# Antibody substitutions against a TusA-related sulfurtransferase

The target is a TusA-related sulfurtransferase from Betaproteobacteria.

Target sequence: MKTLDVCGLSCPEPVVRTQAALKALPAGESLAVLADTATARDNILRTATQAGCRVRADNDGDAFRIVLTKA

Starting antibody Fv, numbered sequentially along each chain: VH: QVQLQESGPGLVKPSETLSLTCTVSGGSVTSSGYKWGWIRQPPGKGLEWIGSIRYNGYTKYNPSLKSRVTISVDTSKNQFSLKMNSMTAADTAVYYCARFPLIDDDPGENLNAEDGNYWGQGTLVTVSS VL: QSALTQPPSVSGAPGQRVAISCTGSSANKGLWDDVHWYQQLPRTAPKLLIYGDDERPSGVPDRFSGSQSGTSASLVITGLQPEDEADYFCQSLGFPGRALVFGTGTKVTVL

Backbone model:
Amino acid sequence: MKTLDVCGLSCPEPVVRTQAALKALPAGESLAVLADTATARDNILRTATQAGCRVRADNDGDAFRIVLTKA
Amino acid sequence: QVQLQESGPGLVKPSETLSLTCTVSGGSVTSSGYKWGWIRQPPGKGLEWIGSIRYNGYTKYNPSLKSRVTISVDTSKNQFSLKMNSMTAADTAVYYCARFPLIDDDPGENLNAEDGNYWGQGTLVTVSS
Amino acid sequence: QSALTQPPSVSGAPGQRVAISCTGSSANKGLWDDVHWYQQLPRTAPKLLIYGDDERPSGVPDRFSGSQSGTSASLVITGLQPEDEADYFCQSLGFPGRALVFGTGTKVTVL
Repeated sequence: MKTLDVCGLSCPEPVVRTQAALKALPAGESLAVLADTATARDNILRTATQAGCRVRADNDGDAFRIVLTKA
Repeated sequence: QVQLQESGPGLVKPSETLSLTCTVSGGSVTSSGYKWGWIRQPPGKGLEWIGSIRYNGYTKYNPSLKSRVTISVDTSKNQFSLKMNSMTAADTAVYYCARFPLIDDDPGENLNAEDGNYWGQGTLVTVSS
Repeated sequence: QSALTQPPSVSGAPGQRVAISCTGSSANKGLWDDVHWYQQLPRTAPKLLIYGDDERPSGVPDRFSGSQSGTSASLVITGLQPEDEADYFCQSLGFPGRALVFGTGTKVTVL
């Protein structure tokens, strides 16, 4: 599973980079996104859900690991 | 072709602070697709990640070293730096600077065997008692 | 940060096949992220050999291959050559915070 690290990036960069990575992701495959704020986590979850992905977020120390699976 | 070169003292006294600088040429520390990292290797042993920084100052550190490590970037000099406090003999190692992508297989950054030179050549730091 | 576990050494004659395993520790809760492999020739910096589990950078011979099963990764060298004598490190991300984690390293000896 590939990991996209968007920690430290200001809005809207976490979502913009996640959308670009999802566009390149083959159907049925998964992407991990590492975000350092709850706001970035929630925006990524919302955006990916609206795009039809299955989504899951977990705490990973001081960060959030968000797993997106493309339909 | 990006090149990285470490500079700093080769000898540090116990309890003192190590200060190393990595100079980037053929590219820019402000390149938005990258993290700039420090890795060390004790003689005859494995590699240990120390931490990384982005051009905007965001840092991430190895939790085992975090209390005594500071990484910084100087965009005007195209450099990034490592400070490590309270050095001991166990910190004797070759110190490398390196560039890492934000996503491991970003196709916008063509990886080849020559791109394996995204590491500096390393500098030995000896902590003498 | 726990290192990924590799065998300390493997050996083979020229032309033979060698394999290097890379396994996650219990502290890392297995091996879930992509695995990268580095070759380190004596007195040189590590060089990227395999990325994204199984992708070769341009210029890396196809006798080097990688794979991952979700609990372990493997680097395979076929047609072993004398110049393949080096240290090999796997690298992935670890819990917590997806810190960069290297393997313990494997010395490949060509007999």

All structures and binding changes here come from a computational model assessing predicted interfaces, not from measurement.

## Mutant 1

The substitution is R to N at position 54 of the heavy chain, in CDR-H2. Predicted affinity increases, and this mutant becomes the baseline.

Arginine forms a salt bridge with target D5 and hydrogen bonds to the backbone of target D5 and C7. Asparagine keeps only the C7 bond, but neighboring heavy Y55 now touches target L9 and hydrogen bonds to target E13 and R17. The shorter side chain may let the loop settle more favorably.

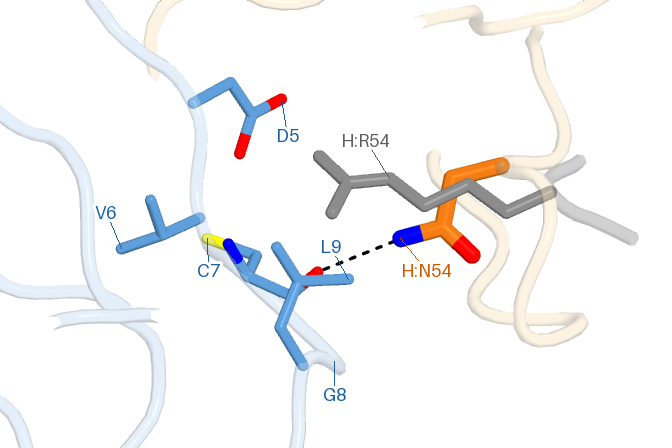
Heavy R to N at position 54 near target D5, C7 and G8, with the old side chain gray, the new one orange and target residues blue. Dashes in these pictures mark polar contacts in a single prediction; the discussion ignores those that don't recur across predictions.

## Mutant 2

CDR-H3 of the heavy chain takes I to Y at position 103 and N to F at position 117. The pair comes out behind in the prediction and is dropped.

Isoleucine contacts target K2 and L4, while tyrosine here reaches only L4. Position 117 makes no lasting contact in either form. Heavy K35 also loses its salt bridge to target D5, a possible cost that cannot be assigned to either substitution.

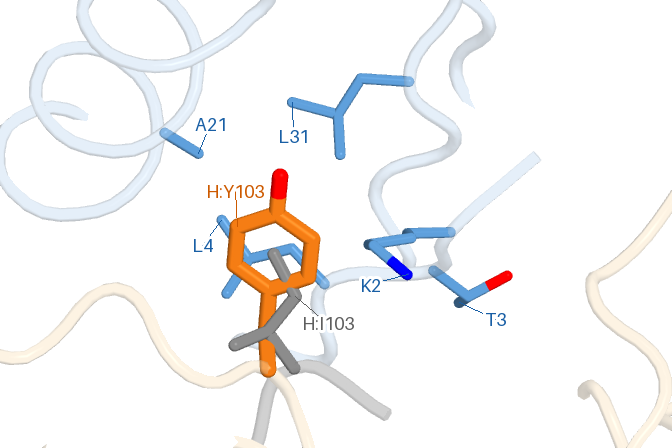
Heavy I to Y at position 103, with target K2, L4, A21 and L31.

## Mutant 3

This mutant combines heavy L to P at position 102 with light D to G at position 33. Predicted affinity decreases sharply, so the baseline stays.

The model cannot place the antibody reliably, leaving only the old contacts as evidence. Heavy L102 makes a main-chain hydrogen bond with target D5, which proline, lacking an amide hydrogen, could disrupt. Light D33 bonds to target T3 and pairs with target R65, and glycine has no side chain for either job.

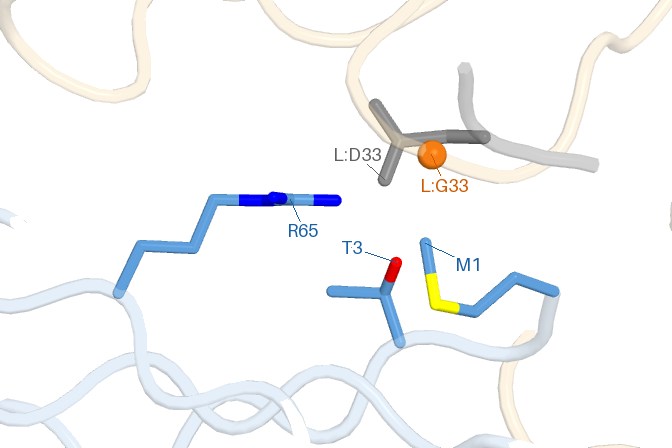
Light D to G at position 33, with target M1, T3 and R65.

## Mutant 4

The heavy chain takes S to T at position 32, Y to H at position 58 and D to N at position 104. The mutant comes out far behind in the prediction and is set aside.

No dependable complex emerges. In the baseline, heavy S32 grazes target R17, heavy Y58 covers target C7, G8 and D36, and heavy D104 hydrogen bonds to the backbone of target T3. A smaller ring or the lost charge could be responsible.

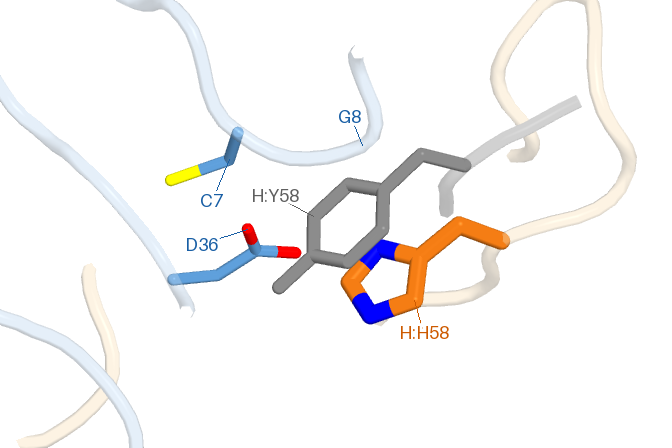
Heavy Y to H at position 58, with target C7, G8 and D36.

## Mutant 5

The substitution is D to N at position 33 of the light chain, in CDR-L1. Predicted affinity decreases steeply, and aspartate stays.

The binding geometry is again uncertain, but this time one substitution accounts for the result. Asparagine is about the same size and could still hydrogen bond to target T3, yet it cannot form the salt bridge with target R65. The negative charge therefore seems important.

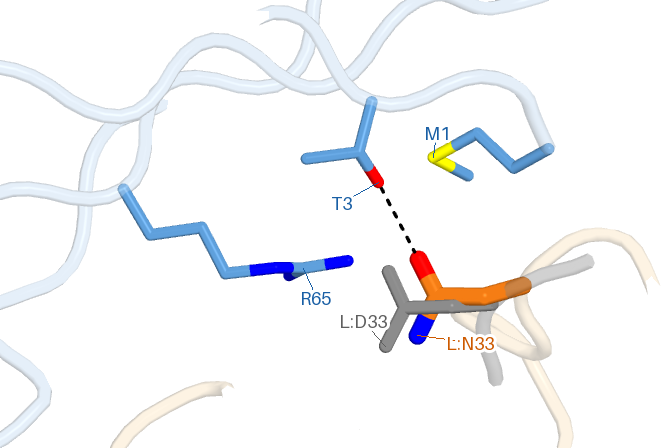
Light D to N at position 33, with target M1, T3 and R65.

## Mutant 6

Heavy N to Y at position 54 and Y to I at position 58 accompany light G to T at position 97. Together they come out far behind in the prediction, and none is kept.

The model finds no convincing arrangement. Heavy N54 and Y58 ordinarily meet the target loop around C7, which a bulky replacement might crowd and a smaller one leave uncovered. The backbone of light G97 bonds to target D60 and may need glycine's flexibility.

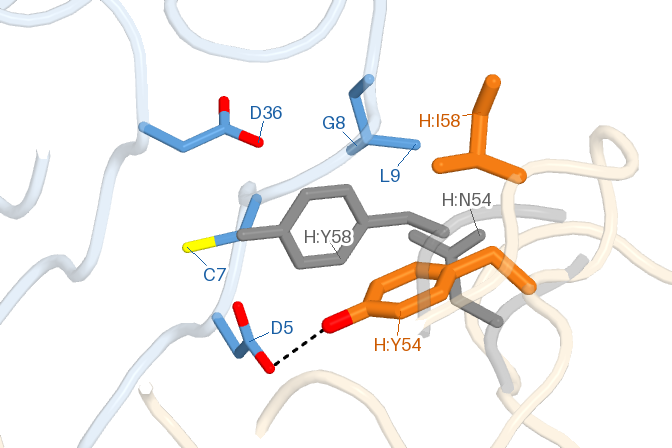
Heavy Y to I at position 58 and N to Y at position 54, with target D5, C7, G8 and D36.

## Mutant 7

Heavy G to M at position 33 and K to R at position 60 join light R to L at position 98. Predicted affinity increases greatly, making this the new baseline.

Light R98, in CDR-L3, pairs with target D60 but sits close to the equally positive target R65. Leucine gives up the salt bridge, removes that repulsion and rests against target L34 and A63, which plausibly suits a nonpolar patch. Heavy R60 preserves lysine's salt bridge to target D5. Heavy M33 has no persistent contact, though the backbone of neighboring S32 now bonds to target R17. Credit belongs to the combination.

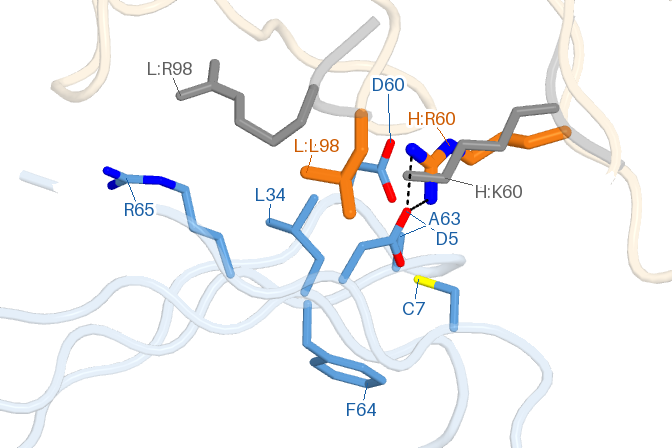
Light R to L at position 98 and heavy K to R at position 60, with target D5, L34, D60, A63 and R65.

## Mutant 8

The substitutions are heavy R to L at position 60, heavy L to M at position 102 and light D to E at position 34. Predicted affinity decreases by a wide margin, and the baseline holds.

Heavy M102 keeps leucine's contacts with target D5, and light E34 still bonds to target T3. Heavy L60, however, cannot pair with target D5. That missing salt bridge is a likely cost, although heavy D104 also loses contacts with target K2 and T3.

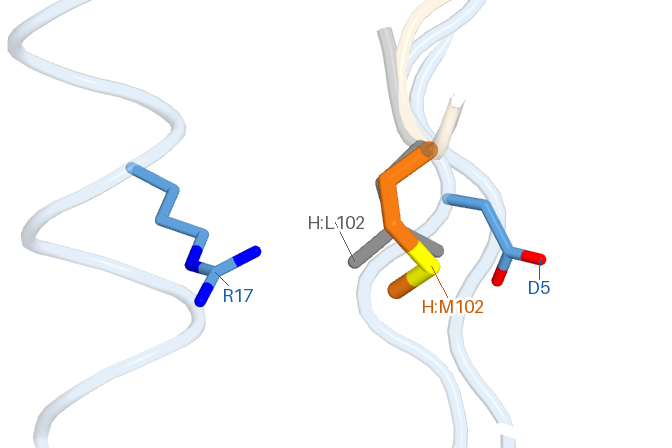
Heavy L to M at position 102, with target D5 and R17.

## Mutant 9

Here heavy Y to W at position 55 is paired with light F to Y at position 95. The prediction puts the mutant far behind, and both are discarded.

Heavy Y55 lies against target L9 and bonds to target R17, whereas tryptophan only brushes L9. Light F95 spans target D58, N59 and D60. Tyrosine keeps D60 and bonds to target R65 but leaves the others. Both larger side chains appear to fit less well.

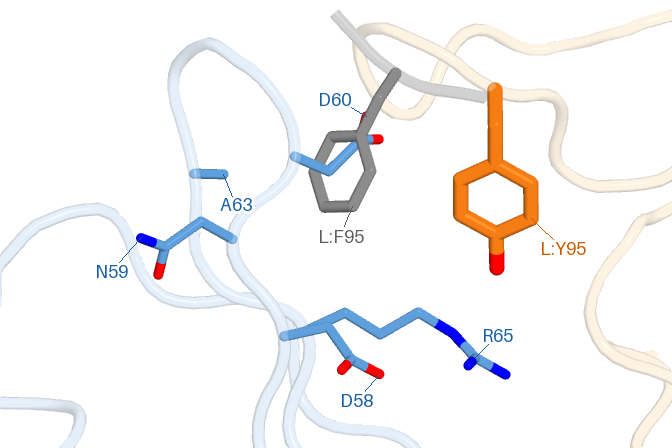
Light F to Y at position 95, with target D58, N59, D60 and R65.

## Mutant 10

The heavy chain takes I to Y at position 103 and D to E at position 105. This pair comes out ahead in the prediction and becomes the baseline.

Isoleucine touches only target L4, but tyrosine extends across target T3, L4, A21 and L31, a largely nonpolar surface between strands and helix. Position 105 goes from grazing target K2 to no stable contact. The ring is the likelier contributor, yet it made no such spread in mutant 2, so its value seems to depend on the surrounding sequence.

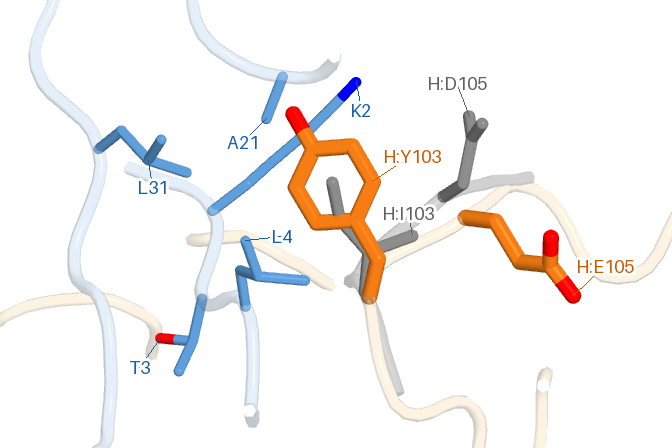
Heavy I to Y at position 103 and D to E at position 105, with target K2, L4, A21 and L31.

## Mutant 11

Heavy Y to F at position 103 comes with light D to Y at position 53 and F to H at position 95. Predicted affinity decreases, so the baseline is unchanged.

Of tyrosine's contacts, heavy F103 retains only target L4. Light Y53 loses aspartate's bond to the backbone of target M1. Light H95 bonds to target D60 but leaves D58 and N59. Any of these losses could contribute.

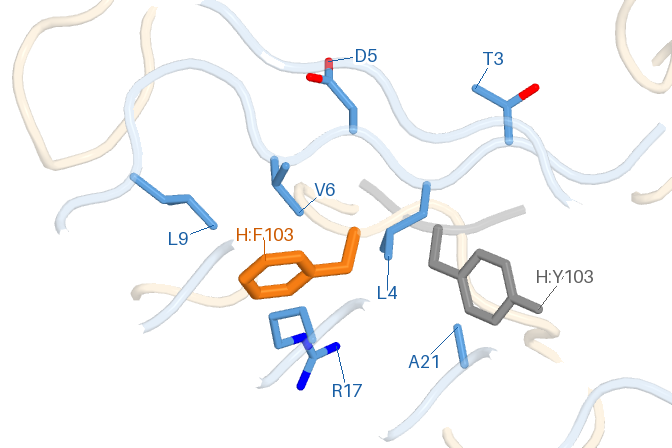
Heavy Y to F at position 103, with target T3, L4 and A21.

## Mutant 12

This mutant carries heavy K to R at position 35 and light L to S at position 98. It comes out well behind in the prediction and is not kept.

Heavy R35 preserves the salt bridge to target D5. Light S98 still touches target L34 and adds hydrogen bonds to target D60, but loses A63. Polar bonds may be a poor exchange for leucine's nonpolar contact, though the bulkier arginine could also matter.

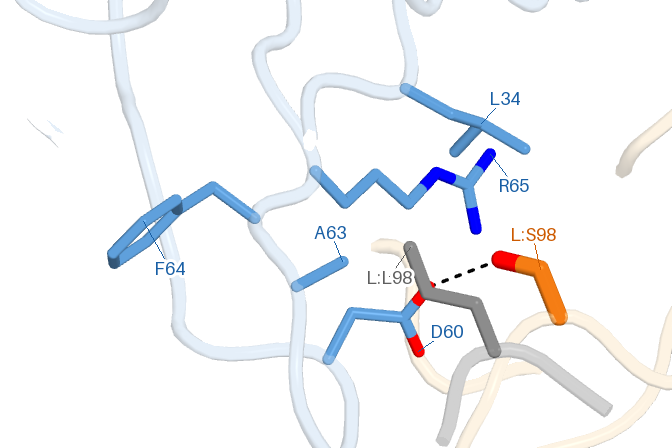
Light L to S at position 98, with target L34, D60 and A63.

## Mutant 13

The substitutions are heavy L to I at position 102 and light Y to S at position 51, in the framework. A large decrease in predicted affinity leaves the baseline in place.

Heavy I102 keeps the main-chain bond to target D5, but its packing shifts from D5 to target R17. Light position 51 loses a faint touch on target K2, and adjacent G52 loses its backbone bond to target M1. These modest changes do not clearly explain so large a drop.

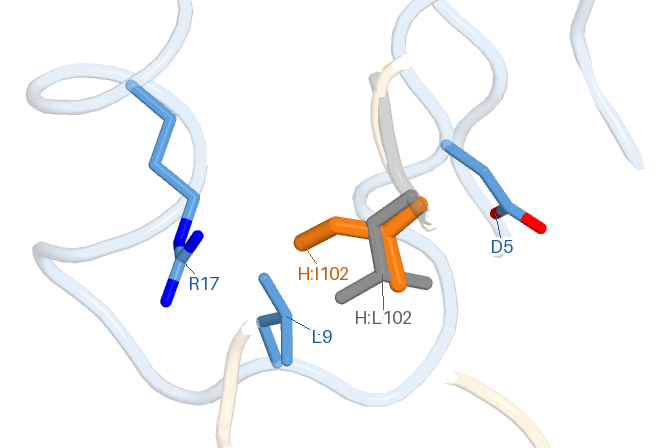
Heavy L to I at position 102, with target D5, L9 and R17.

## Mutant 14

Heavy S to D at position 32 is combined with light D to N at position 33 and L to Q at position 98. Predicted affinity decreases, and none carries forward.

Heavy D32 adds a salt bridge with target R17, while light N33 trades its salt bridge to target R65 for hydrogen bonds to R65 and T3. Light Q98, like serine earlier, gains target D60 and loses A63. The new polar contacts apparently do not cover the losses.

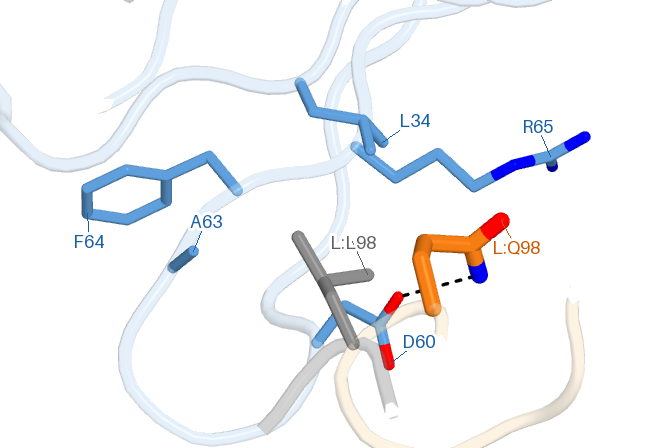
Light L to Q at position 98, with target L34, D60 and A63.

## Mutant 15

Heavy S to N at position 32 and Y to W at position 103 accompany light D to N at position 33. The mutant comes out far behind in the prediction and is dropped.

Heavy N32 keeps the backbone bond to target R17, and heavy W103 retains tyrosine's contacts while adding target K2. Light N33 again lacks the salt bridge to target R65. Since that substitution is costly alone in mutant 5, tryptophan cannot be judged here.

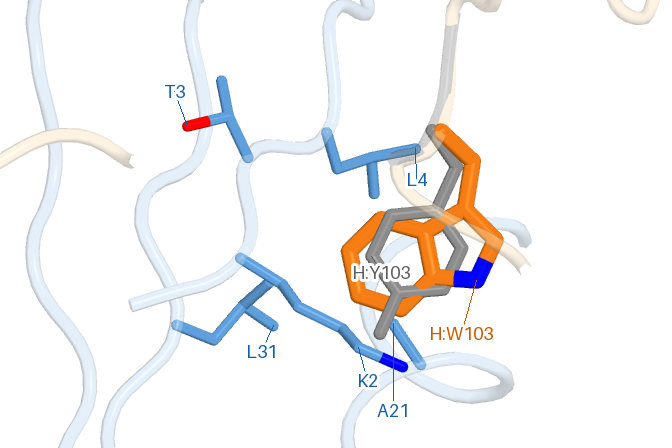
Heavy Y to W at position 103, with target K2, L4, A21 and L31.

## Mutant 16

The substitutions are heavy Y to D at position 103 and light D to N at position 34. Predicted affinity decreases sharply, and the baseline stands.

Heavy D103 touches only target L4, and a small charged group probably suits this nonpolar surface poorly. Light N34 stays near target M1 but gives up aspartate's contact with target K2 and its hydrogen bonds to target T3.

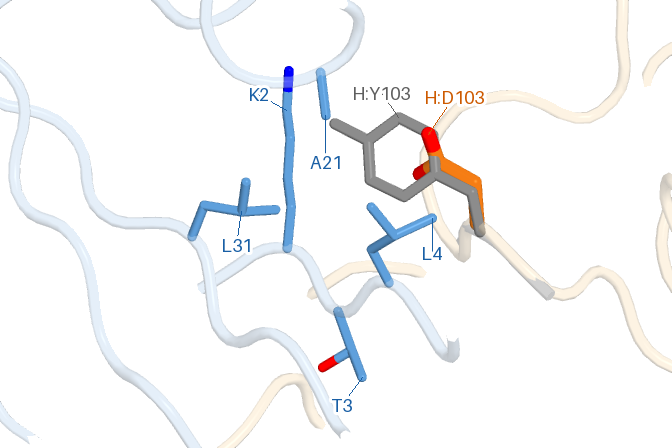
Heavy Y to D at position 103, with target T3, L4, A21 and L31.

## The final design and what the target wants

Mutant 10 is the best overall, with predicted affinity far above the start and a confidently modelled interface. It carries heavy M33, N54, R60, Y103 and E105, plus light L98.

Final sequence: VH: QVQLQESGPGLVKPSETLSLTCTVSGGSVTSSMYKWGWIRQPPGKGLEWIGSINYNGYTRYNPSLKSRVTISVDTSKNQFSLKMNSMTAADTAVYYCARFPLYDEDPGENLNAEDGNYWGQGTLVTVSS VL: QSALTQPPSVSGAPGQRVAISCTGSSANKGLWDDVHWYQQLPRTAPKLLIYGDDERPSGVPDRFSGSQSGTSASLVITGLQPEDEADYFCQSLGFPGLALVFGTGTKVTVL

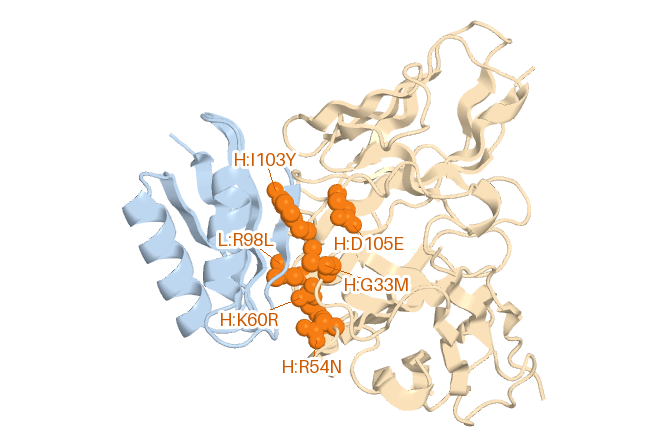
The final complex, with the target pale blue, the antibody pale orange and side chains that differ from the start as orange spheres.

The predictions favor matching the target's charges: positive side chains at heavy 35 and 60 for target D5, and aspartate at light 33 for target R65. They also favor preserving the hydrogen bonds along the target's N-terminus, made by heavy L102 and D104 and light D34, G52 and D53.

At the target loop spanning C7 to L9, the preferred arrangement is a compact asparagine at heavy 54 with tyrosines at heavy 55 and 58. Target L4, A21 and L31 suit tyrosine at heavy 103, given the right surrounding sequence. Light F95 fits along target D58 to D60, and leucine at light 98 suits target L34 and A63.

The predictions argue against neutralizing light D33, removing the charge at heavy 60, or placing charged or polar side chains at light 98. Extra hydrogen bonds that displace nonpolar packing do not appear to pay. Only the preferences for heavy N54 and light D33 rest on single substitutions, and the rest are inferred from combinations and modelled contacts.